The target is protein D of bacteriophage lambda, which decorates and stabilizes the phage head. The site is a patch of strands and loops that mixes hydrophobic and charged side chains, and the binder is an antibody Fv.

Target sequence: MNIPGLTVAKTAEGEVKPRVIVCHGGEDGLAKQAIDGSALLIGVSTIVGGGDGEVFDVIRSGLAPVFYSETIAIGDPITANADGRAKKAMSGDFIIGYAEVVGDADELGTIWIAPSKQA

Starting design: VH: QVQLVQSGAEVKKPGASVKVSCKASGYTSTIYINNWVRQAPGQGLEWMGEIFALNGMAYYDEKFQGRVTMTRDTSISTAYMELSRLRSDDTAVYYCARPKQGSGASLAYWGQGTTVTVSS VL: DIQMTQSPSFLSASVGDRVTITCRASQSIETYLAWYQQKPEKAPKRLIYKASNLQSGVPSRFSGSGSGTEFTLTISSLQPEDFATYYCQQSYSGPITFGQGTKLEIK

In silico complex, binder last:
Amino acid sequence: MNIPGLTVAKTAEGEVKPRVIVCHGGEDGLAKQAIDGSALLIGVSTIVGGGDGEVFDVIRSGLAPVFYSETIAIGDPITANADGRAKKAMSGDFIIGYAEVVGDADELGTIWIAPSKQA
Amino acid sequence: QVQLVQSGAEVKKPGASVKVSCKASGYTSTIYINNWVRQAPGQGLEWMGEIFALNGMAYYDEKFQGRVTMTRDTSISTAYMELSRLRSDDTAVYYCARPKQGSGASLAYWGQGTTVTVSS
Amino acid sequence: DIQMTQSPSFLSASVGDRVTITCRASQSIETYLAWYQQKPEKAPKRLIYKASNLQSGVPSRFSGSGSGTEFTLTISSLQPEDFATYYCQQSYSGPITFGQGTKLEIK
Repeated sequence: MNIPGLTVAKTAEGEVKPRVIVCHGGEDGLAKQAIDGSALLIGVSTIVGGGDGEVFDVIRSGLAPVFYSETIAIGDPITANADGRAKKAMSGDFIIGYAEVVGDADELGTIWIAPSKQA
Repeated sequence: QVQLVQSGAEVKKPGASVKVSCKASGYTSTIYINNWVRQAPGQGLEWMGEIFALNGMAYYDEKFQGRVTMTRDTSISTAYMELSRLRSDDTAVYYCARPKQGSGASLAYWGQGTTVTVSS
Repeated sequence: DIQMTQSPSFLSASVGDRVTITCRASQSIETYLAWYQQKPEKAPKRLIYKASNLQSGVPSRFSGSGSGTEFTLTISSLQPEDFATYYCQQSYSGPITFGQGTKLEIK
């Protein structure tokens, strides 16, 4: 089941923590918590996240709240760390988007979702 | 700096609806999540839900699903919570609250509270 | 849902005492824990955020510690104005939940 516009439903492959970056799972309709920028990033989980095998919502576009894993400046290109939290992308990383607000590790920040790849 | 000012007290009958407003003023916040928390007389704090002002996305505690609607009007910096089909156990003080950037997702700023009394 | 359990529910102490209030989460909330003080007929006031960070303007006699599932709020030398109810709150996962509260009376 899909929610048109900003969010879509996916089935969690493993636990997806609240407010983290997600990527595709291994099969159709699955999504999992991202652990780095090595594969396409597809959105951000909501305040509830998703338990393994549960249906959960993924924010696919617009502005999304996300936990930061390090100091991030406005406009930084954003990818996932090992816990699916926002970090500054390095060359070659897939990017989920760009930081809308400044913040430090373990803070709740905001990104503009605009998937691409860091040159 | 940031002040959250809520609408005034309400007295309602069972089955009615109430809409509480929360206007933010002062410093411009970089975290746009408005929370609603209520407290029945002599009881603890109960989270009702949140709304993210930038996209209008709301998430509600299951307990209030189907009865609560959270909205906002960004042009006047105001969040709203509407609770329908009121019951006597909805008698409470209703607070709006917001996090502050740099201090986690917990609630740095609180409105003064709005007393809603539901009685026959 | 993450349940937050405070202990004790009620505490009576004298000015100058060291007071400790504990909060247990039903599952790990990492450090996404806050402590609030609430006086009668007033809105809650945040004292501690991210488990151990003191909110600006809060007296240094207040401190917080813990991570994972167990957390404490400590008042090192109780003052008369510390009479209030104290709540812990997790902000890790929705629904956001509070402890049931600890009412502190000062003799």

Every structure and every binding outcome described here is computed rather than measured. The prefixes H: and L: mark the antibody's heavy and light chains, and unprefixed residues belong to the target. Numbering runs sequentially along each chain and follows no antibody scheme.

## Round 1: Two heavy-chain loops

H:A53V in CDR-H2 and H:L107F in CDR-H3 enlarge residues that have no steady contact with the target. Where would you sort the pair: stronger binder, weaker binder, or no change?

Stronger, the prediction says, and both substitutions are carried forward. H:Val53 only grazes Asn2 and H:Phe107 makes no lasting contact, so the contacts do not explain the gain.

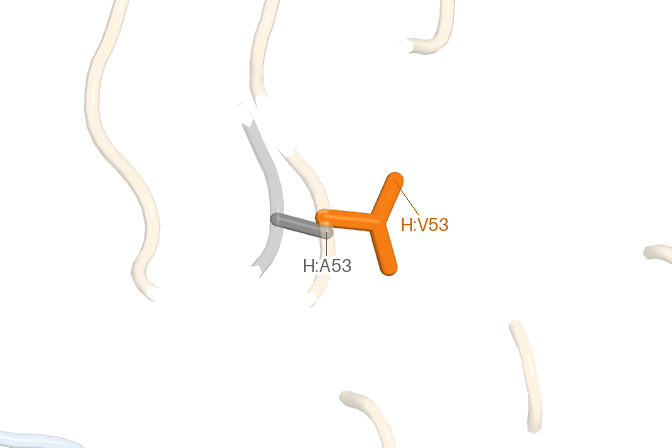
H:A53V, with no target residue near enough to draw; close-ups show old side chains in gray, new ones in orange and target residues in blue. These views use one predicted model apiece and draw its polar contacts as dashes; the text goes by what most predictions agree on, which may be fewer bonds.

## Round 2: Histidine and lysine

H:Y59H replaces a CDR-H2 tyrosine resting on Ile47, and H:G104K a CDR-H3 glycine brushing Glu107. Can you tell me whether this improves or worsens binding?

It worsens predicted binding greatly, and the pair is dropped. H:His59 meets Thr46 and Ile47, and H:Lys104 forms a salt bridge with Asp106, but L:Lys50 loses its packing against Glu107 and L:Tyr92 against Pro18. The new contacts may come at the expense of the light chain's fit.

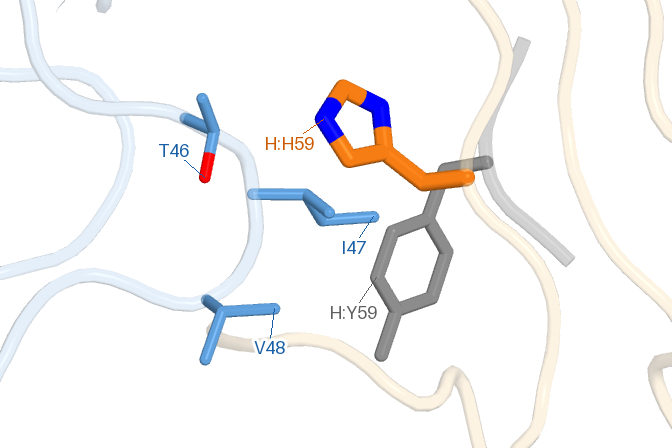
H:Y59H beside Thr46, Ile47 and Val48.

## Round 3: Acid to amide

L:E30Q neutralizes a CDR-L1 glutamate that forms a salt bridge with Arg85. Would you expect the variant to keep, gain or lose binding?

It is predicted to keep it, and the best design so far stands. L:Gln30 only skims Arg85, while H:Ile31 shifts from Val101 to Leu63 and L:Tyr92 picks up Phe67. The salt bridge seems to be worth little.

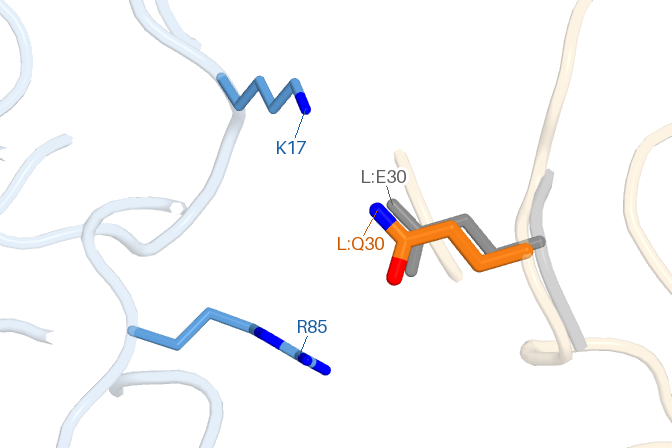
L:E30Q with Lys17 and Arg85.

## Round 4: Threonine to asparagine

L:T31N changes the next CDR-L1 residue, which lightly touches Asp106. Is this a stronger binder, a weaker one, or no different?

No different in the model, so threonine stays. L:Asn31 lies against Asp106 and hydrogen-bonds to it, but that bond may simply replace those both groups made with water.

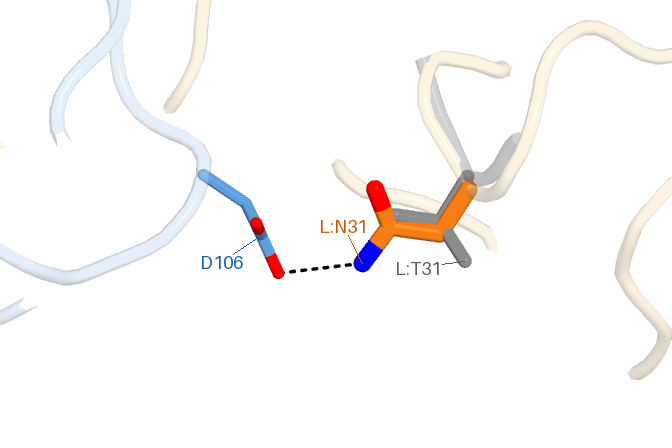
L:T31N next to Asp106.

## Round 5: A hydroxyl and an acid

H:F52Y adds a hydroxyl to the CDR-H2 ring lying on Leu63 and Pro65. L:S93D replaces a CDR-L3 serine in faint contact with Pro18, Ile47 and Val48. Does binding improve or worsen?

Computed binding worsens sharply, and neither is kept. The antibody cannot be placed reliably, so there are no new contacts to read. Either polar group could be costly beside these hydrophobic residues, but we cannot tell which is responsible.

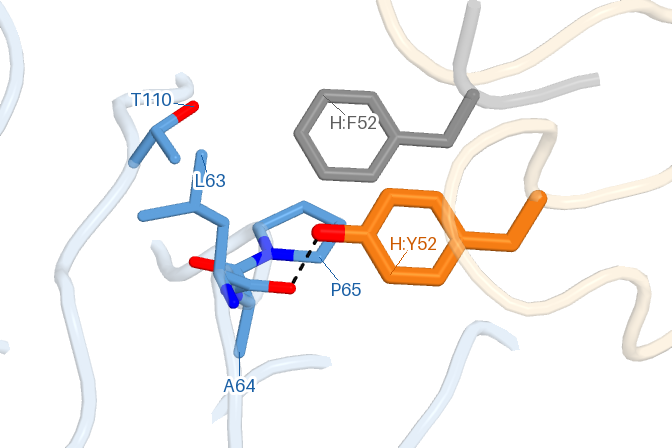
H:F52Y with Leu63, Ala64, Pro65 and Thr110.

## Round 6: Leucine to alanine

H:L54A shortens a CDR-H2 leucine that sits against Leu63 and hydrogen-bonds through its backbone to Asn2. Should we expect binding to be kept, gained or lost?

A gain is predicted, and the substitution joins the best design so far. H:Ala54 hardly reaches Leu63, so no new contact accounts for the result. Perhaps the smaller side chain lets the loop settle more comfortably.

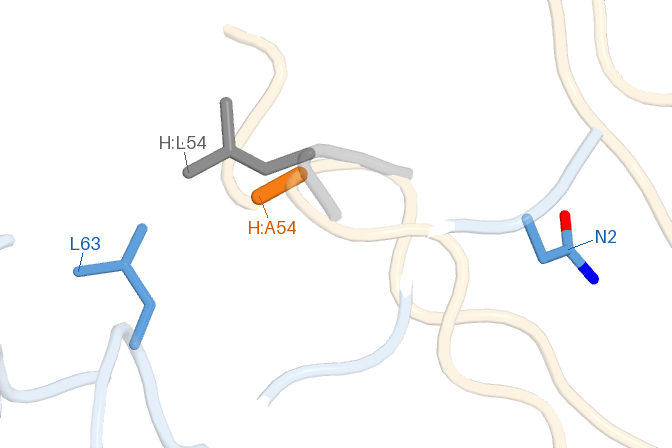
H:L54A near Asn2 and Leu63.

## Round 7: Both CDR3 loops

H:S103H replaces a serine grazing Glu107, and L:Y92V a tyrosine resting on Pro18. Which bin takes this pair: stronger, weaker, or unchanged?

Unchanged, by the prediction, and neither is adopted. L:Val92 leans on Phe67 instead of Pro18, while H:Gln101 gains a hydrogen bond to the Leu108 backbone and L:Tyr32 one to Arg85. Gains and losses may cancel.

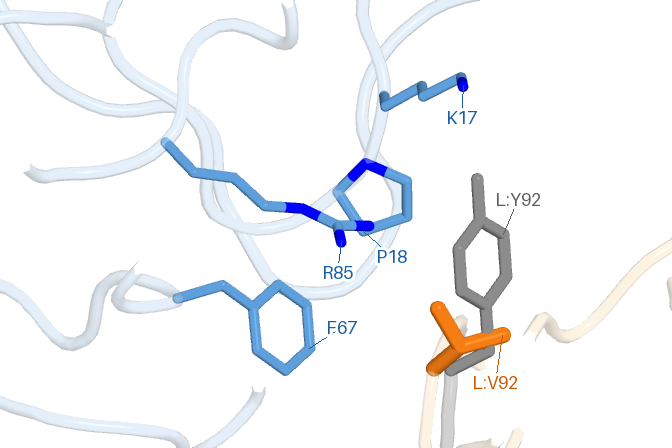
L:Y92V among Lys17, Pro18, Phe67 and Arg85.

## Round 8: Arginine and isoleucine

H:G102R replaces a CDR-H3 glycine that just reaches Glu107, and L:Y32I a CDR-L1 tyrosine packed against Phe67 and Asp106. Can you say whether binding gets better or worse?

Modelled binding gets better, and both are carried forward. H:Arg102 lies against Val102 and forms a salt bridge with Asp104, while L:Ile32 retains Phe67. A positive charge plausibly suits this acidic stretch, and isoleucine suits the nonpolar ring, though neither substitution can be credited alone.

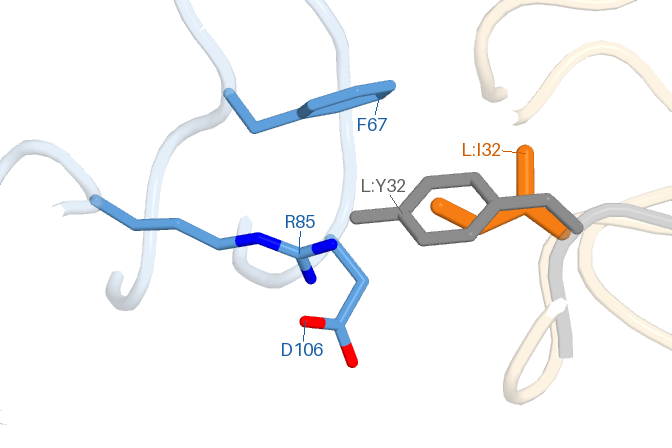
L:Y32I with Phe67, Arg85 and Asp106.

## Round 9: Phenylalanine to leucine

H:F52L removes the ring that covers Leu63 and Pro65. Is the variant likely to keep, gain or lose binding?

It is expected to keep it, and phenylalanine stays. H:Leu52 holds Pro65 but not Leu63, while H:Met57 gains packing against Ile59 and Pro65. That neighbor may compensate for the smaller hydrophobic side chain.

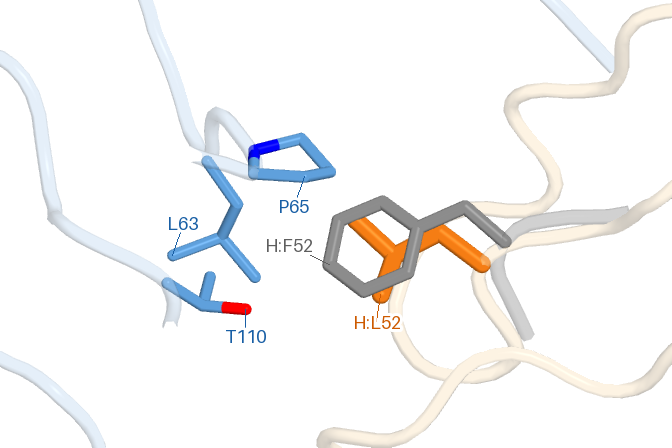
H:F52L beside Leu63, Pro65 and Thr110.

## Round 10: Acid to aromatic

L:E30W replaces the glutamate that now pairs with both Lys17 and Arg85 but also sits near the like-charged Asp106. Stronger binder, weaker binder, or no change?

No change is predicted, so glutamate remains. L:Trp30 lies against Arg85, L:Thr31 hydrogen-bonds to Asp106, H:Met57 packs against Ile59, and H:Tyr59 trades Thr46 for Val48. With glutamine also tolerated, charge here appears optional.

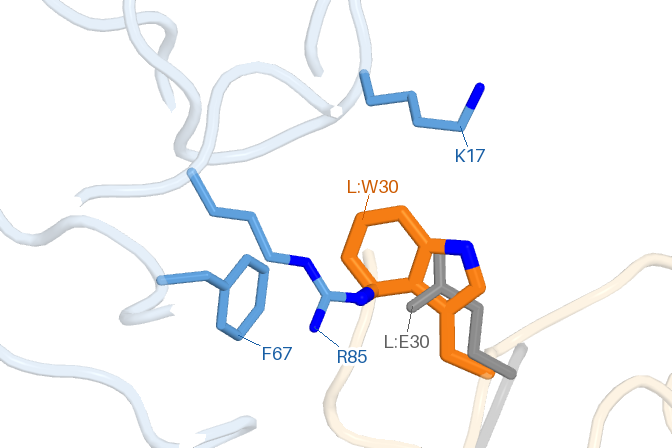
L:E30W with Lys17, Phe67 and Arg85.

## Round 11: Tyrosine to methionine

L:Y92M puts a flexible side chain where the CDR-L3 ring meets Pro18. Does that improve binding or worsen it?

Neither; it looks neutral in the model, and tyrosine is retained. L:Met92 only brushes Pro18, Phe67 and Arg85, and L:Glu30 loses its bridge to Lys17. As with valine, close packing against Pro18 seems dispensable.

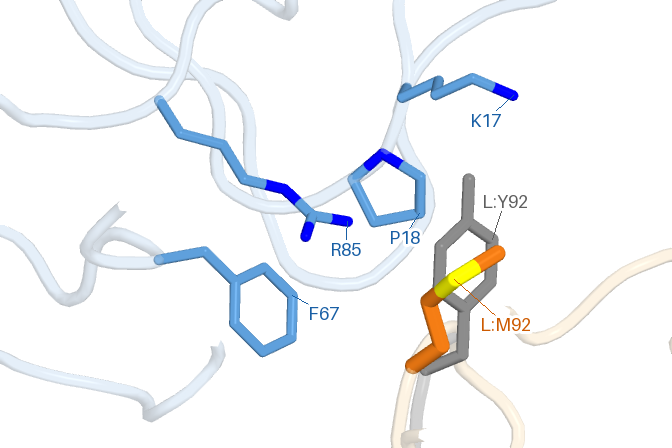
L:Y92M among Lys17, Pro18, Phe67 and Arg85.

## Round 12: Isoleucine to asparagine

L:I32N swaps the CDR-L1 side chain resting on Phe67 for a polar one of similar size. Would you expect binding to hold, rise or fall?

It is predicted to fall, so isoleucine stays. L:Asn32 scarcely contacts Phe67 or Asp106, and L:Lys50 loses its Asp106 packing and its hydrogen bond to the Ala105 backbone. New heavy-chain packing against Ile59 and Leu108 does not make up the difference. Phe67 probably needs a nonpolar surface, which tyrosine and isoleucine both offer.

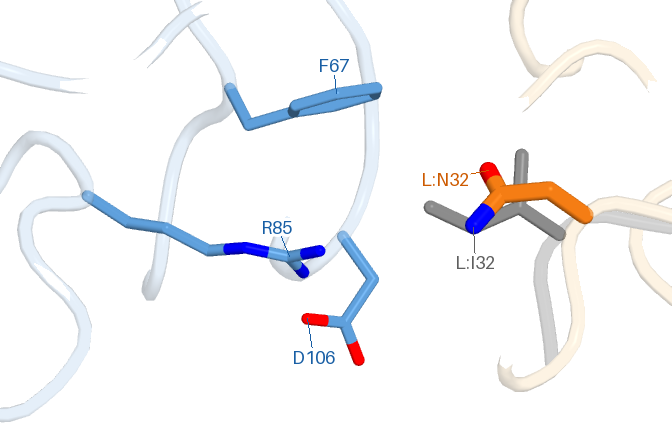
L:I32N with Phe67, Arg85 and Asp106.

## Round 13: The CDR-H1 isoleucines

H:I31Q alters a residue lying on Val101 and Thr110, and H:I33Y one lying on Pro65. How would you sort this variant: stronger, weaker, or the same?

Far weaker in the prediction, and it is set aside. H:Gln31 keeps only Val101, while H:Tyr33 meets Pro65 and Leu108. H:Phe52 trades Pro65 for Thr110, H:Tyr59 trades Thr46 for Val48, and the framework residue H:Trp47 loses Ile47. The larger ring may displace its neighbors, though the polar glutamine could also contribute.

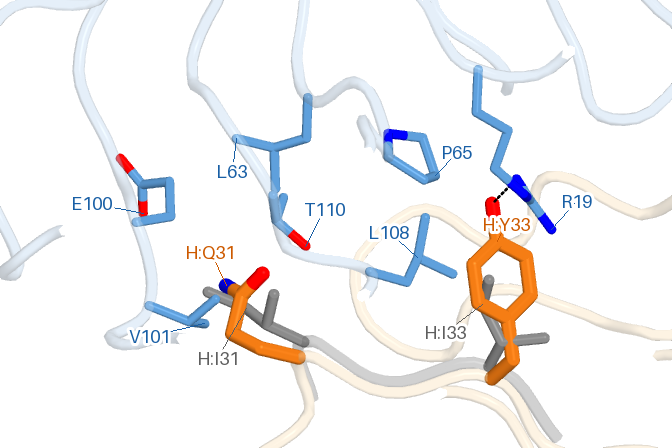
H:I31Q and H:I33Y with target residues including Pro65, Val101, Leu108 and Thr110.

## Round 14: Two CDR-L3 positions

L:Y92D replaces the ring on Pro18, and L:G94Y a glycine whose backbone hydrogen-bonds to that of Ile47. Can you tell me whether these help or hurt?

They hurt predicted binding severely, and both are discarded. No dependable arrangement of the complex emerges, so any reason is conjecture. Tyrosine may obstruct the close backbone approach that glycine allows, or aspartate may be unwelcome where uncharged residues were tolerated.

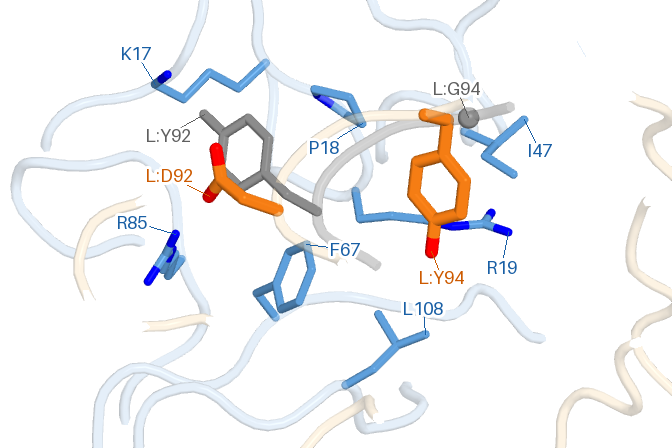
L:G94Y and L:Y92D with target residues including Pro18, Arg19, Ile47 and Phe67.

## Round 15: Rings in CDR-H2

H:M57F replaces a methionine grazing Thr7 and Ile59, and H:Y59T the tyrosine covering Thr46 and Ile47. Is this variant expected to keep, gain or lose binding?

It is expected to lose some, and is not adopted. H:Phe57 packs against Thr7 and Thr46, H:Thr59 holds only Ile47, and L:Glu30 loses its bridge to Lys17. Both variants lacking H:Tyr59 fare worse, suggesting that its large ring matters, although each carries a second substitution.

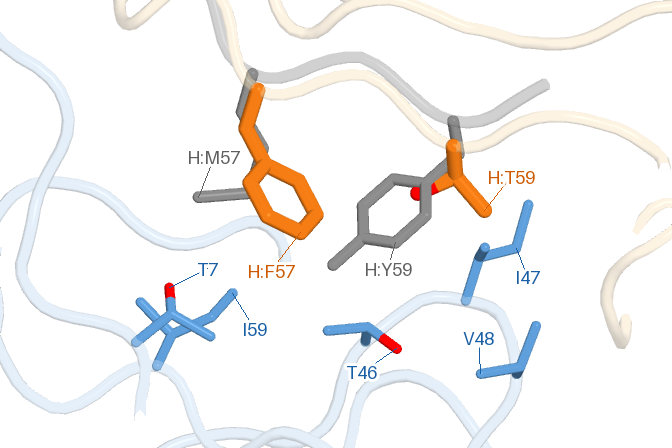
H:Y59T and H:M57F with Thr7, Thr46, Ile47, Val48 and Ile59.

## What the target wants

The best design overall comes from round 8 and carries H:A53V, H:L54A, H:G102R, H:L107F and L:Y32I. Its interface is modelled with confidence, and it is predicted to bind far better than the start.

Final design: VH: QVQLVQSGAEVKKPGASVKVSCKASGYTSTIYINNWVRQAPGQGLEWMGEIFVANGMAYYDEKFQGRVTMTRDTSISTAYMELSRLRSDDTAVYYCARPKQRSGASFAYWGQGTTVTVSS VL: DIQMTQSPSFLSASVGDRVTITCRASQSIETILAWYQQKPEKAPKRLIYKASNLQSGVPSRFSGSGSGTEFTLTISSLQPEDFATYYCQQSYSGPITFGQGTKLEIK

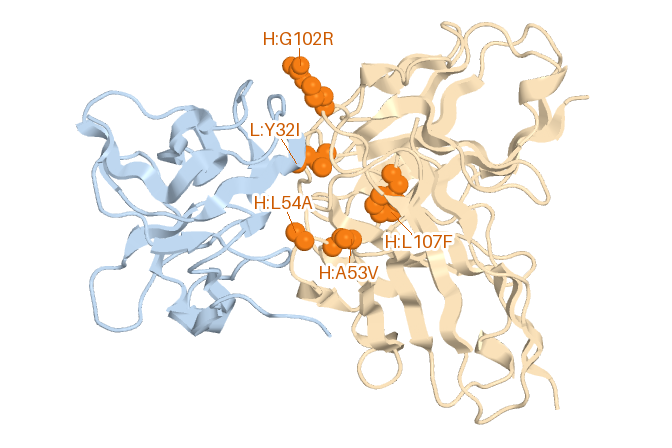
The final complex, with the target in pale blue, the binder in pale orange and side chains that differ from the start as orange spheres.

The predictions favor well-fitted nonpolar surfaces over the target's hydrophobic residues. H:Trp47, H:Tyr59 and L:Ile96 gather around Ile47, while the small L:Gly94 bonds to its backbone and H:Glu50 pairs with nearby Arg19. H:Ile33 and H:Phe52 cover Pro65, with leucine an acceptable replacement for the latter. H:Ile31 covers Val101, and L:Ile32 covers Phe67.

Along the acidic stretch, the favored design pairs H:Arg102 with Asp104 and L:Lys50 with Glu107, though neither charge is tested alone and the variant with H:Lys104 fares much worse. Alanine is preferred to leucine at H:54, while L:30, L:31 and L:92 tolerate some variety.

The predictions argue against a small polar residue facing Phe67. Less certainly, because the evidence comes from paired substitutions, they also argue against adding polarity or bulk around Pro65 and Ile47, and against shrinking H:Tyr59.